# A nanobody against glutaredoxin

The binder, a nanobody (VHH), covers a patch of glutaredoxin made up of a loop bearing a glutamine and a tryptophan, neighbouring strands, and helical segments that mix nonpolar and charged side chains. The structures here are predicted, and every verdict on binding is calculated from them rather than measured.

Target sequence: METIDKIKQQIAENTILLYMKGSPKLPSCGFSSQASQALMACGEKFAYVDILQNPDIRAELPKYAQWPTFPQLWVEGELIGGCDIILEMFQKGELQPLIKEAAARNEGDAE

Starting binder: QVQLVESGGGLVQPGRSLRLSCAASGYDISKRLMAWYRQAPGKQRELVASINRFGYTHYADSVKGRFTISRDNGKNTVYLQMNSLKPEDTAVYYCNVAGTEYWGQGTQVTVSS

Computed backbone of the complex, before any changes:
């Protein structure tokens, strides 16, 4: 499977997906730590990919996403943003409703 | 058929302003992260600014404080206001729907005395 196909599959199969350095329990950089903490505070399960453990994805995702940095938050197949956008949305109380509504739709709610 | 059409480029003197527009057709950008990129001759394409569907923005350090990205979802259009232009801003500017292969044709911005 080509790396680009792997990325497309991850984004399609995971309603809430965070590409990050490290994991939510053991983040490897401050940006990934802050982004994952904000996302965890939203109270819904999410998938992650540790790009330090996946160097092919680290190399290809910025090209695919047209977004040069990590972390990257993808919700329902759409790139929401990186660390600065995630934190700003969290601070303004807009991240949690986005996350909760996405999770509710995944659990079988009609759209 | 999806089209992104950039406009508003031109030749200007340093310190002047330009406003770029990116009109989308055949594709609803209202729920998408939109971006402006630029490419100078002999250089790789670089991200200039982006705006998500909620209006949150990101800027390259080189343009922060001078450029403003905005969107009008009712017109299916994204804008880039470029103030205090420098010769280093000379490039072809492209808009893009993030996470897709949809790109505009580009609009040339030339900043020279």
């Amino acid at each position: 499977m080509e790396t680009i196909d792997k990325i497309k599959q991850q984004i399609a199969e995971n309603t809430i997906l965070l590409y990050m350095k490290g994991s939510p329990k053991l983040p490897s950089c401050g940006f990934s730590s802050q982004a994952s903490q904000a996302l965890m505070a939203c109270g819904e399960k999410f998938a992650y990919v540790d790009i330090l453990q996946n160097p092919d994805i680290r190399a290809e995702l910025p090209k695919y996403a047209q977004w040069p940095t990590f972390p990257q938050l993808w919700v329902e197949g759409e790139l929401i943003g990186g660390c600065d956008i995630i934190l700003e949305m969290f601070q303004k109380g807009e991240l949690q409703p986005l996350i909760k509504e996405a999770a509710a739709r995944n659990e079988g709610d009609a759209e | 058929q999806v089209q992104l059409v950039e406009s508003g480029g031109g030749l200007v003197q340093p310190g002047r302003s330009l406003r770029l527009s990116c009109a989308a057709s055949g594709y609803d950008i209202s729920k998408r992260l939109m971006a402006w990129y630029r490419q100078a001759p002999g250089k790789q394409r670089e991200l200039v600014a982006s705006i998500n569907r909620f209006g949150y923005t990101h800027y390259a350090d080189s343009v922060k404080g001078r450029f403003t990205i905005s969107r009008d979802n009712g017109k299916n259009t994204v804008y880039l206001q470029m103030n205090s232009l420098k010769p280093e801003d000379t490039a072809v500017y492209y808009c893009n729907v993030a996470g897709t292969e949809y790109w505009g044709q580009g609009t040339q911005v030339t900043v020279s005395s």

Numbering runs sequentially along each chain and follows no antibody scheme. Every replacement is in the binder, and each round is built on and compared with the parent, meaning the best design so far.

## Round 1: A to L at position 98

Leucine at this CDR3 site is predicted to bind worse. The parent's alanine only grazes target A65 and L79, and the variant has no reliable pose. There may be too little room for a larger side chain. The parent stays.

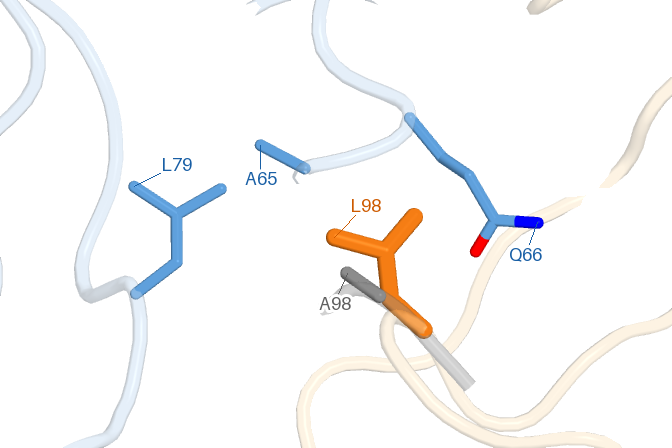
A to L at position 98 near target A65, Q66 and L79, with the old side chain gray, the new one orange and target residues blue. The close-ups each come from a single predicted structure, whose polar contacts are dashed; the text counts only contacts that most of the models share.

## Round 2: F to V at position 54

The valine variant is expected to be a weaker binder and is dropped. In CDR2, F54 rests against target M89 and L98. The new complex is too uncertain to read, but valine is plausibly too short to cover these nonpolar side chains.

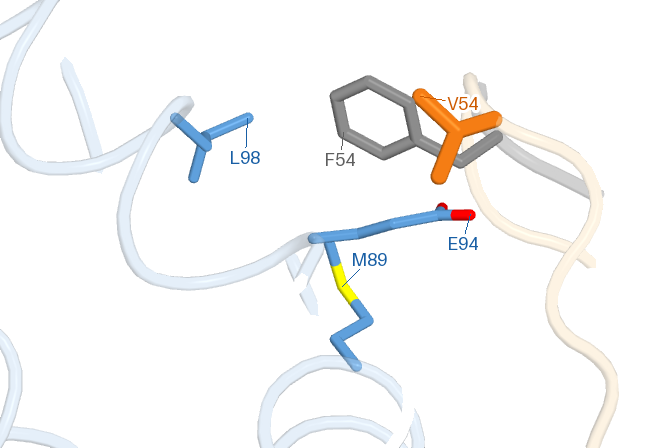
F to V at position 54, with target M89, E94 and L98.

## Round 3: G to S at position 99

Serine leaves predicted binding about the same, so glycine stays. In CDR3, G99 makes a backbone hydrogen bond with the backbone of target A65, whereas serine packs against target W74. A small side chain evidently fits, though this polar one brings no net gain.

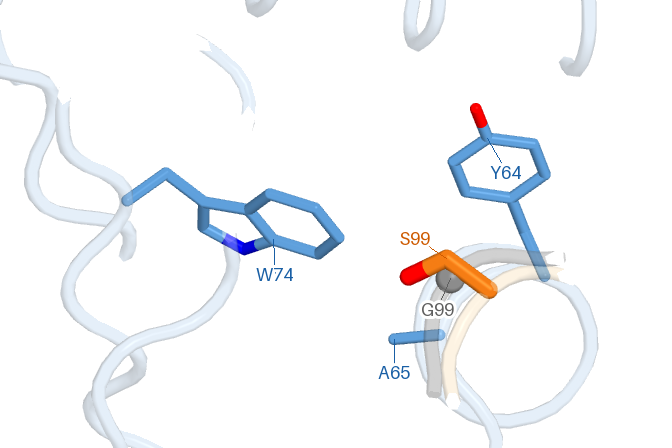
G to S at position 99, with target Y64, A65 and W74.

## Round 4: H to R at position 58

With arginine in this CDR2 position, the design is predicted to bind worse and is set aside. H58 lies against target W67 and hydrogen-bonds to target D84. Arginine could in principle pair with the aspartate, but no dependable pose emerges, so histidine's compact ring may matter more than positive charge.

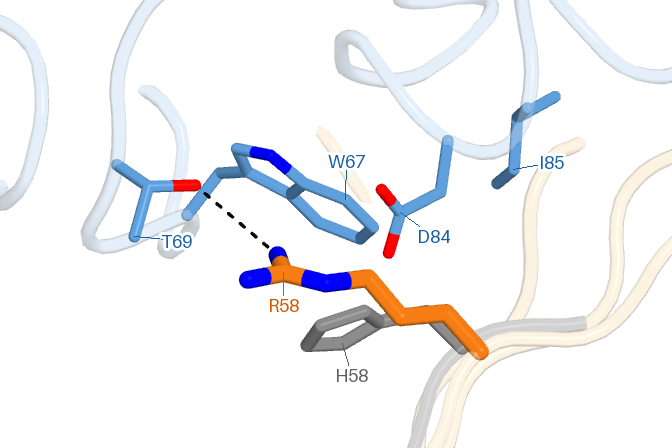
H to R at position 58, with target W67, T69, D84 and I85.

## Round 5: L to V at position 33 and S to E at position 50

Together these give an expected weaker binder, and neither is kept. L33 in CDR1 packs against target W67 and L79, and S50 in CDR2 also meets that tryptophan. The variant's placement is uncertain. Shorter reach at 33 or a charge beside the aromatic ring could be responsible.

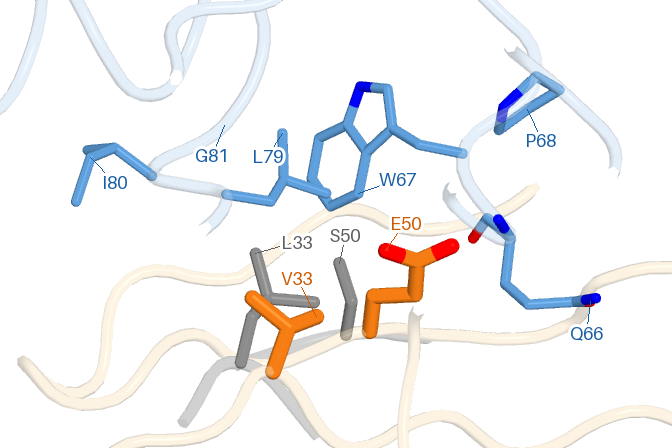
L to V at position 33 and S to E at position 50, with target Q66, W67, P68, L79, I80 and G81.

## Round 6: Y to K at position 56

Lysine is predicted to bind far worse, and the parent stands. Y56 in CDR2 nestles among target I85, E88, M89, K92 and E94, hydrogen-bonding to the last. The variant cannot be placed with confidence. Although acidic residues are nearby, a flexible cation probably cannot replace the ring's broad packing surface.

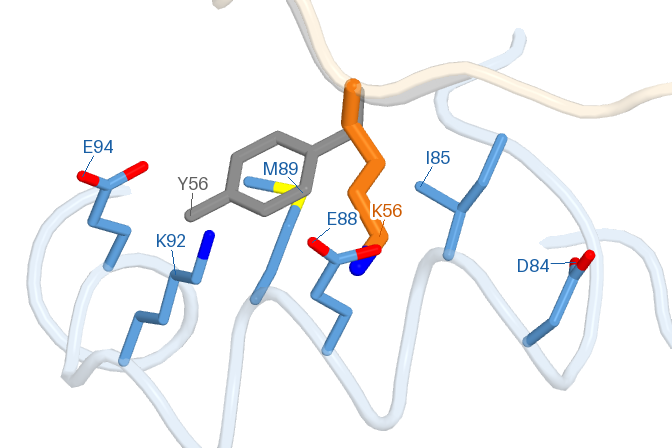
Y to K at position 56, laid onto the parent's pose, with target D84, I85, E88, M89, K92 and E94.

## Round 7: L to A at position 33

Alanine makes for a weaker predicted binder and is discarded. No trustworthy pose is found, but a methyl group is unlikely to span target W67 and L79 as leucine does. This lone replacement suggests that shortening the same side chain could have contributed in round 5.

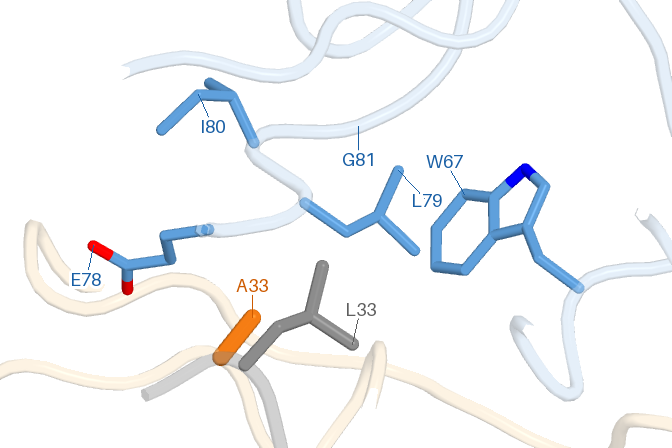
L to A at position 33, with target W67, E78, L79, I80 and G81.

## Round 8: G to A at position 99

This variant is predicted to bind better and becomes the parent. Where glycine offered only a backbone hydrogen bond to target A65, alanine packs against target Y64 and W74. A plain methyl seems to suit these aromatic neighbours better than serine's polar side chain, and it may also steady the loop.

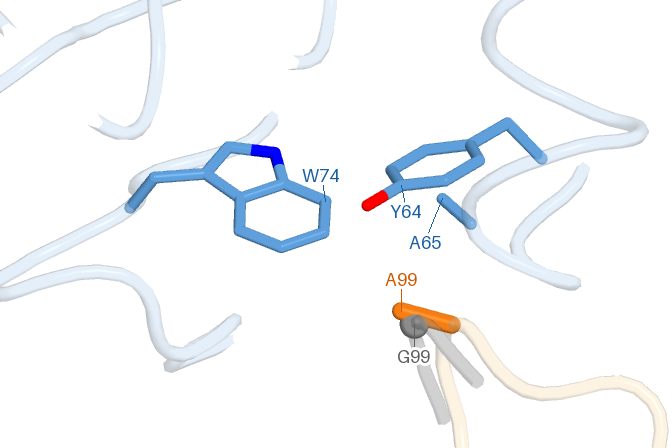
G to A at position 99, with target Y64, A65 and W74.

## Round 9: R to F at position 32 and T to D at position 100

The pair is expected to bind worse, so both are dropped. In CDR1, phenylalanine still touches target E78 but cannot make arginine's salt bridge to it. In CDR3, D100 makes a backbone hydrogen bond to target Q66, which threonine only brushed. The lost charge pair is a plausible cause, though neither replacement is tested alone.

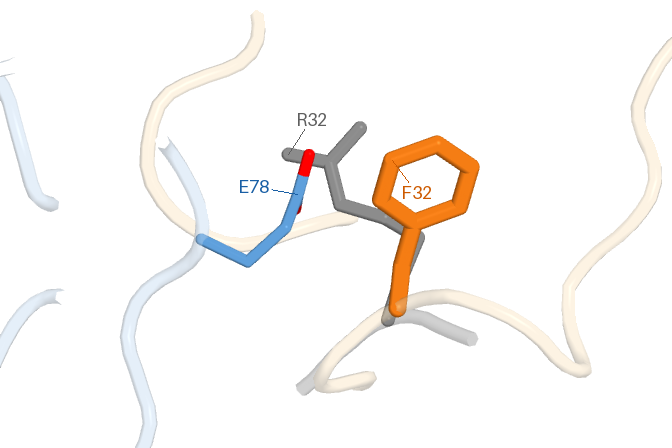
R to F at position 32, with target E78.

## Round 10: F to Y at position 54

Predicted binding is essentially unchanged with tyrosine, and phenylalanine stays. The new ring keeps the packing on target M89 and L98 and also reaches target I80. Set beside the valine result, this suggests that the ring matters and the hydroxyl is merely tolerated.

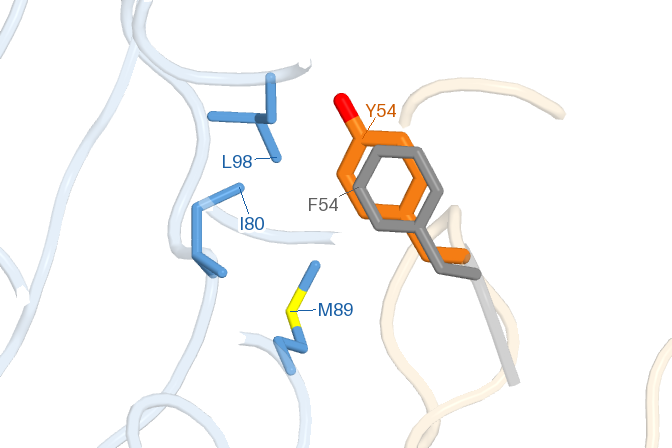
F to Y at position 54, with target I80, M89 and L98.

## Round 11: L to M at position 33

Methionine yields an expected stronger binder and joins A99 in the new parent. It touches target W67 and L79 just as leucine did, so the contacts alone do not explain the gain. A longer, flexible nonpolar chain may settle more snugly here, consistent with the poor showing of shorter ones.

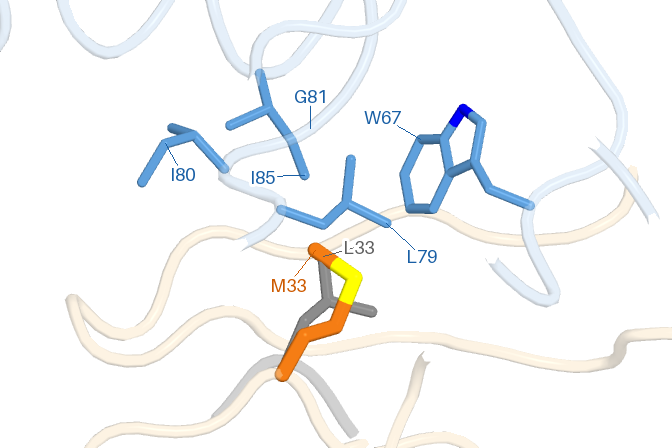
L to M at position 33, with target W67, L79, I80, G81 and I85.

## Round 12: S to Y at position 50 and Y to V at position 56

This combination is predicted to bind far worse and is not kept. With no credible pose, the cause is open. Tyrosine may crowd target W67 where serine fitted, while valine lacks the ring and hydroxyl that Y56 presents to the target surface from I85 to E94.

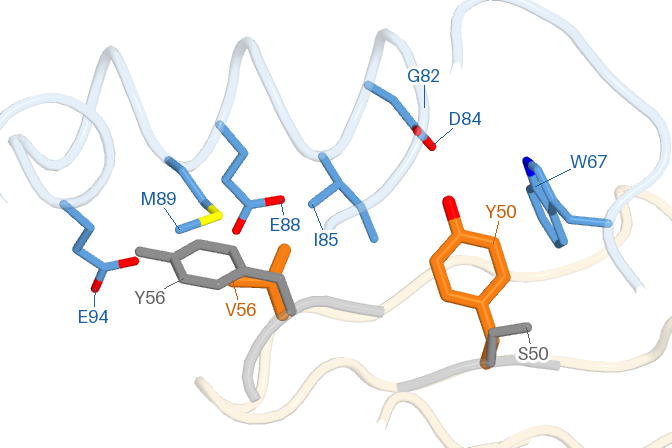
S to Y at position 50 and Y to V at position 56, with target W67, G82, D84, I85, E88, M89 and E94.

## Round 13: R to G at position 53 and H to Y at position 58

A much weaker binder is expected from these CDR2 replacements, and the parent stays. Glycine gives up arginine's faint contact with target E78, I80 and L98. Tyrosine packs on target W67 and P68 but lacks histidine's packing and hydrogen bond with target D84.

Elsewhere, binder Y37 loses its hydrogen bond to the target Q66 backbone, binder L47 leaves target P68, and binder S50 leaves target W67. The larger ring may displace these neighbours, or glycine may loosen the loop.

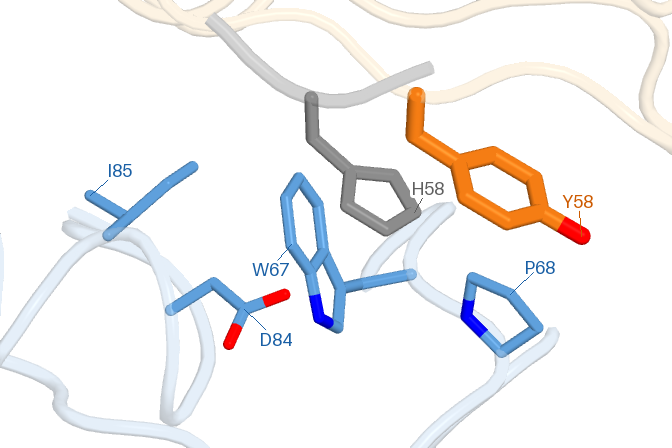
H to Y at position 58, with target W67, P68, D84 and I85.

## Round 14: T to N at position 57 and A to W at position 99

The design carrying both is predicted to bind far worse and is abandoned. In the parent, T57 in CDR2 skims target D84 and I85, and A99 makes a backbone hydrogen bond to target Q66. The variant's pose is unresolved. Tryptophan may overfill a site that accepts serine and alanine, but asparagine could also contribute.

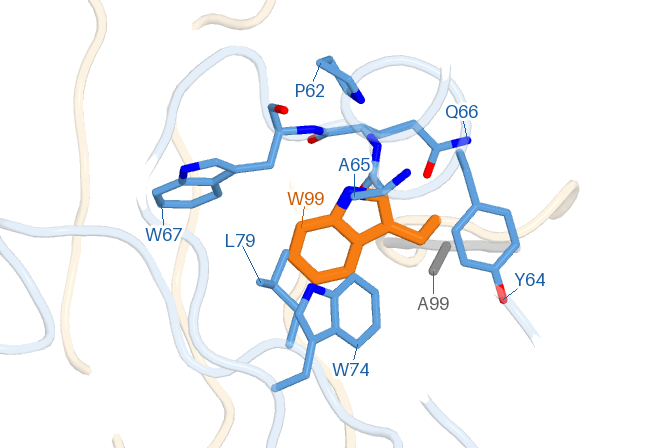
A to W at position 99, laid onto the parent's pose, with target P62, Y64, A65, Q66, W67, W74 and L79.

## Round 15: T to E at position 100

Glutamate is expected to weaken binding, so threonine stays. In this parent, binder T100 and A99 make backbone hydrogen bonds to target Q66. These disappear and E100 finds no lasting contact, although binder Y37 gains a hydrogen bond to that glutamine. The replacement probably disturbs how CDR3 lies.

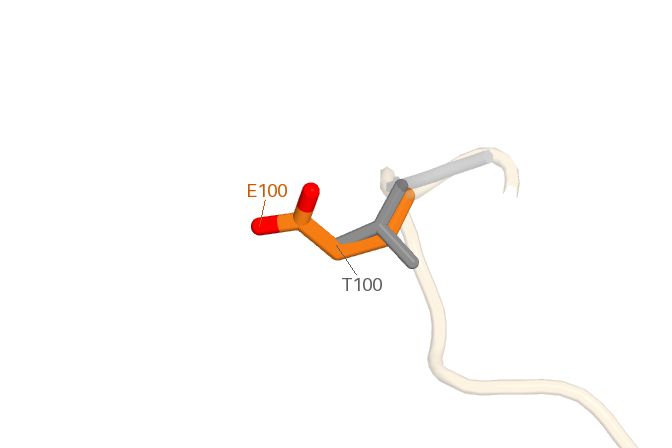
T to E at position 100, with no target residue close enough to be drawn.

## Round 16: F to G at position 54 and Y to P at position 56

Predicted binding is far worse, and neither replacement survives. The variant has no convincing pose. It lacks the rings that covered target M89, L98 and the surface around E94, and glycine and proline may also reshape CDR2. Their separate effects cannot be told apart.

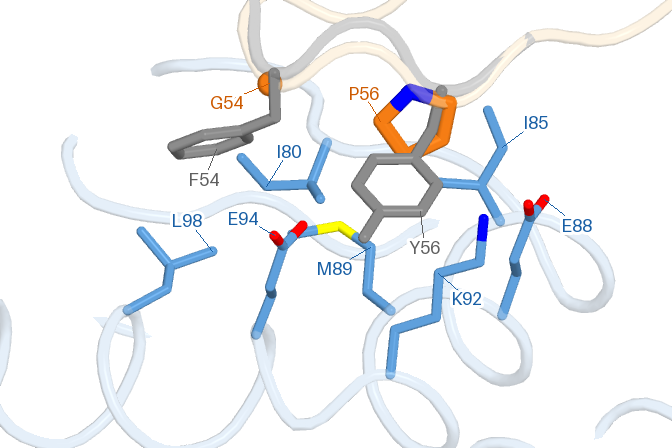
F to G at position 54 and Y to P at position 56, laid onto the parent's pose, with target I80, I85, E88, M89, K92, E94 and L98.

## Round 17: R to K at position 32 and E to G at position 101

This pair is predicted to bind better, and both pass into the new parent. Lysine preserves arginine's packing and salt bridge with target E78. In CDR3, glycine lightly touches target Q66 where glutamate had no stable contact, and binder N96 gains packing on that glutamine. The loop may sit more comfortably, but neither replacement can be credited alone.

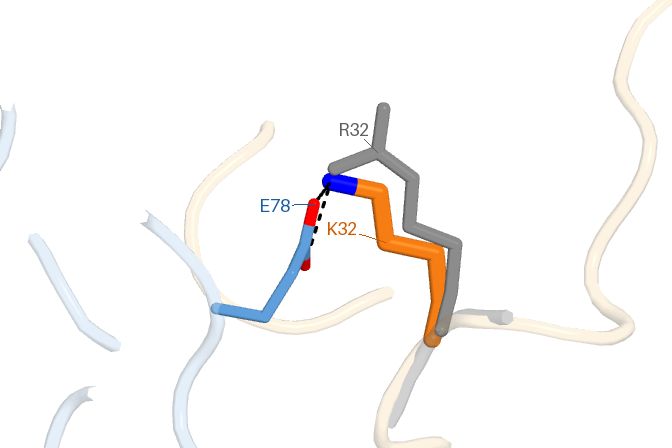
R to K at position 32, with target E78.

## Round 18: F to Y at position 54

On the updated parent, tyrosine is predicted to bind about as well as phenylalanine and is not adopted. Either ring covers target M89 and L98. Binder Y37 stops packing against target Q66, at no evident cost.

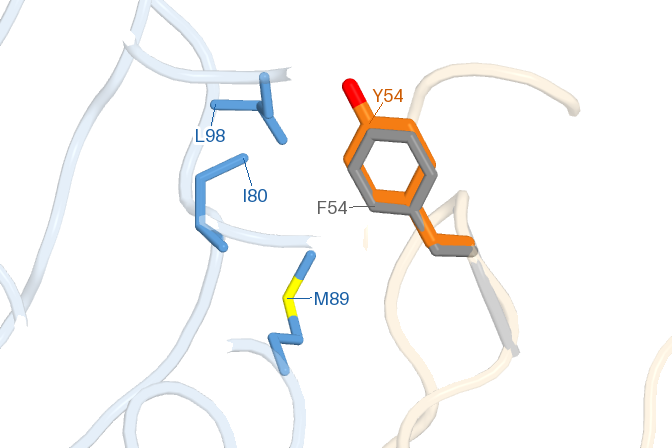
F to Y at position 54, with target I80, M89 and L98.

## Round 19: S to N at position 50

Asparagine gives an expected weaker binder, so serine remains. Both pack against target W67, and binder A99 even gains contact with target Y64, so the contacts leave the decline unexplained. Every replacement tried at 50 is larger than serine, which hints at limited space, though only this one is tested alone.

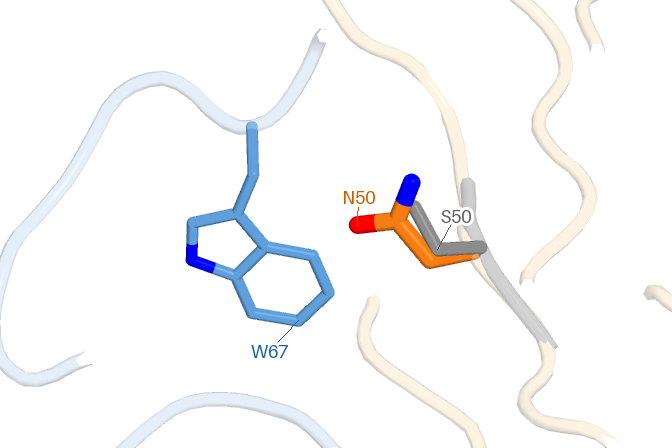
S to N at position 50, with target W67.

## The final design

The best design overall comes from round 17 and carries K32, M33, A99 and G101. It is predicted to bind far better than the starting nanobody, and its interface is modelled with confidence.

Final binder: QVQLVESGGGLVQPGRSLRLSCAASGYDISKKMMAWYRQAPGKQRELVASINRFGYTHYADSVKGRFTISRDNGKNTVYLQMNSLKPEDTAVYYCNVAATGYWGQGTQVTVSS

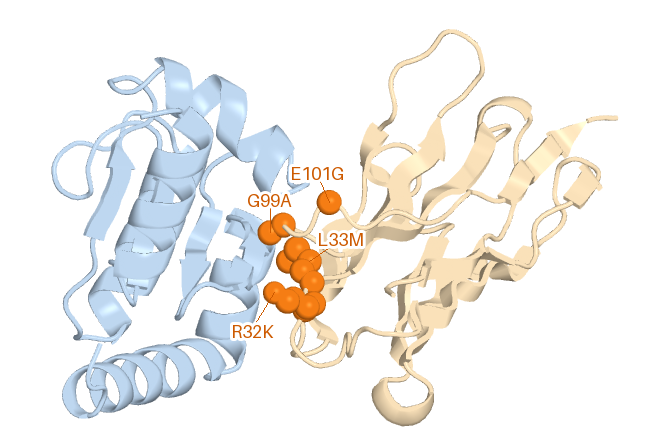
The whole final complex, with the target pale blue, the binder pale orange and side chains that differ from the start as orange spheres.

## What this target wants from a binder

On the target's helical face, the predictions favor aromatic residues in CDR2: tyrosine at binder position 56, packing broadly and hydrogen-bonding to target E94, and phenylalanine or tyrosine at 54, over target M89 and L98. Around target W67 they favor a long nonpolar side chain at 33, with methionine the best tried, a small serine at 50, and histidine at 58, which also bonds to target D84.

Alanine is preferred at 98 and at 99, where it meets target W74 and makes backbone hydrogen bonds with target A65 and Q66. A positive residue at 32 pairs with target E78, and lysine there is favored in combination with glycine at 101. Never varied, binder Y37, N96 and W103 surround target Q66, binder L47 meets target P68, and binder N52 bonds to the target I80 backbone.

The predictions argue against removing the rings at 54 and 56, shortening 33, enlarging 50, 58 or 98, and placing glutamate at 100. Bulk at 99, aspartate at 100 and loss of the charge at 32 also look unfavorable, though each appears only alongside another replacement.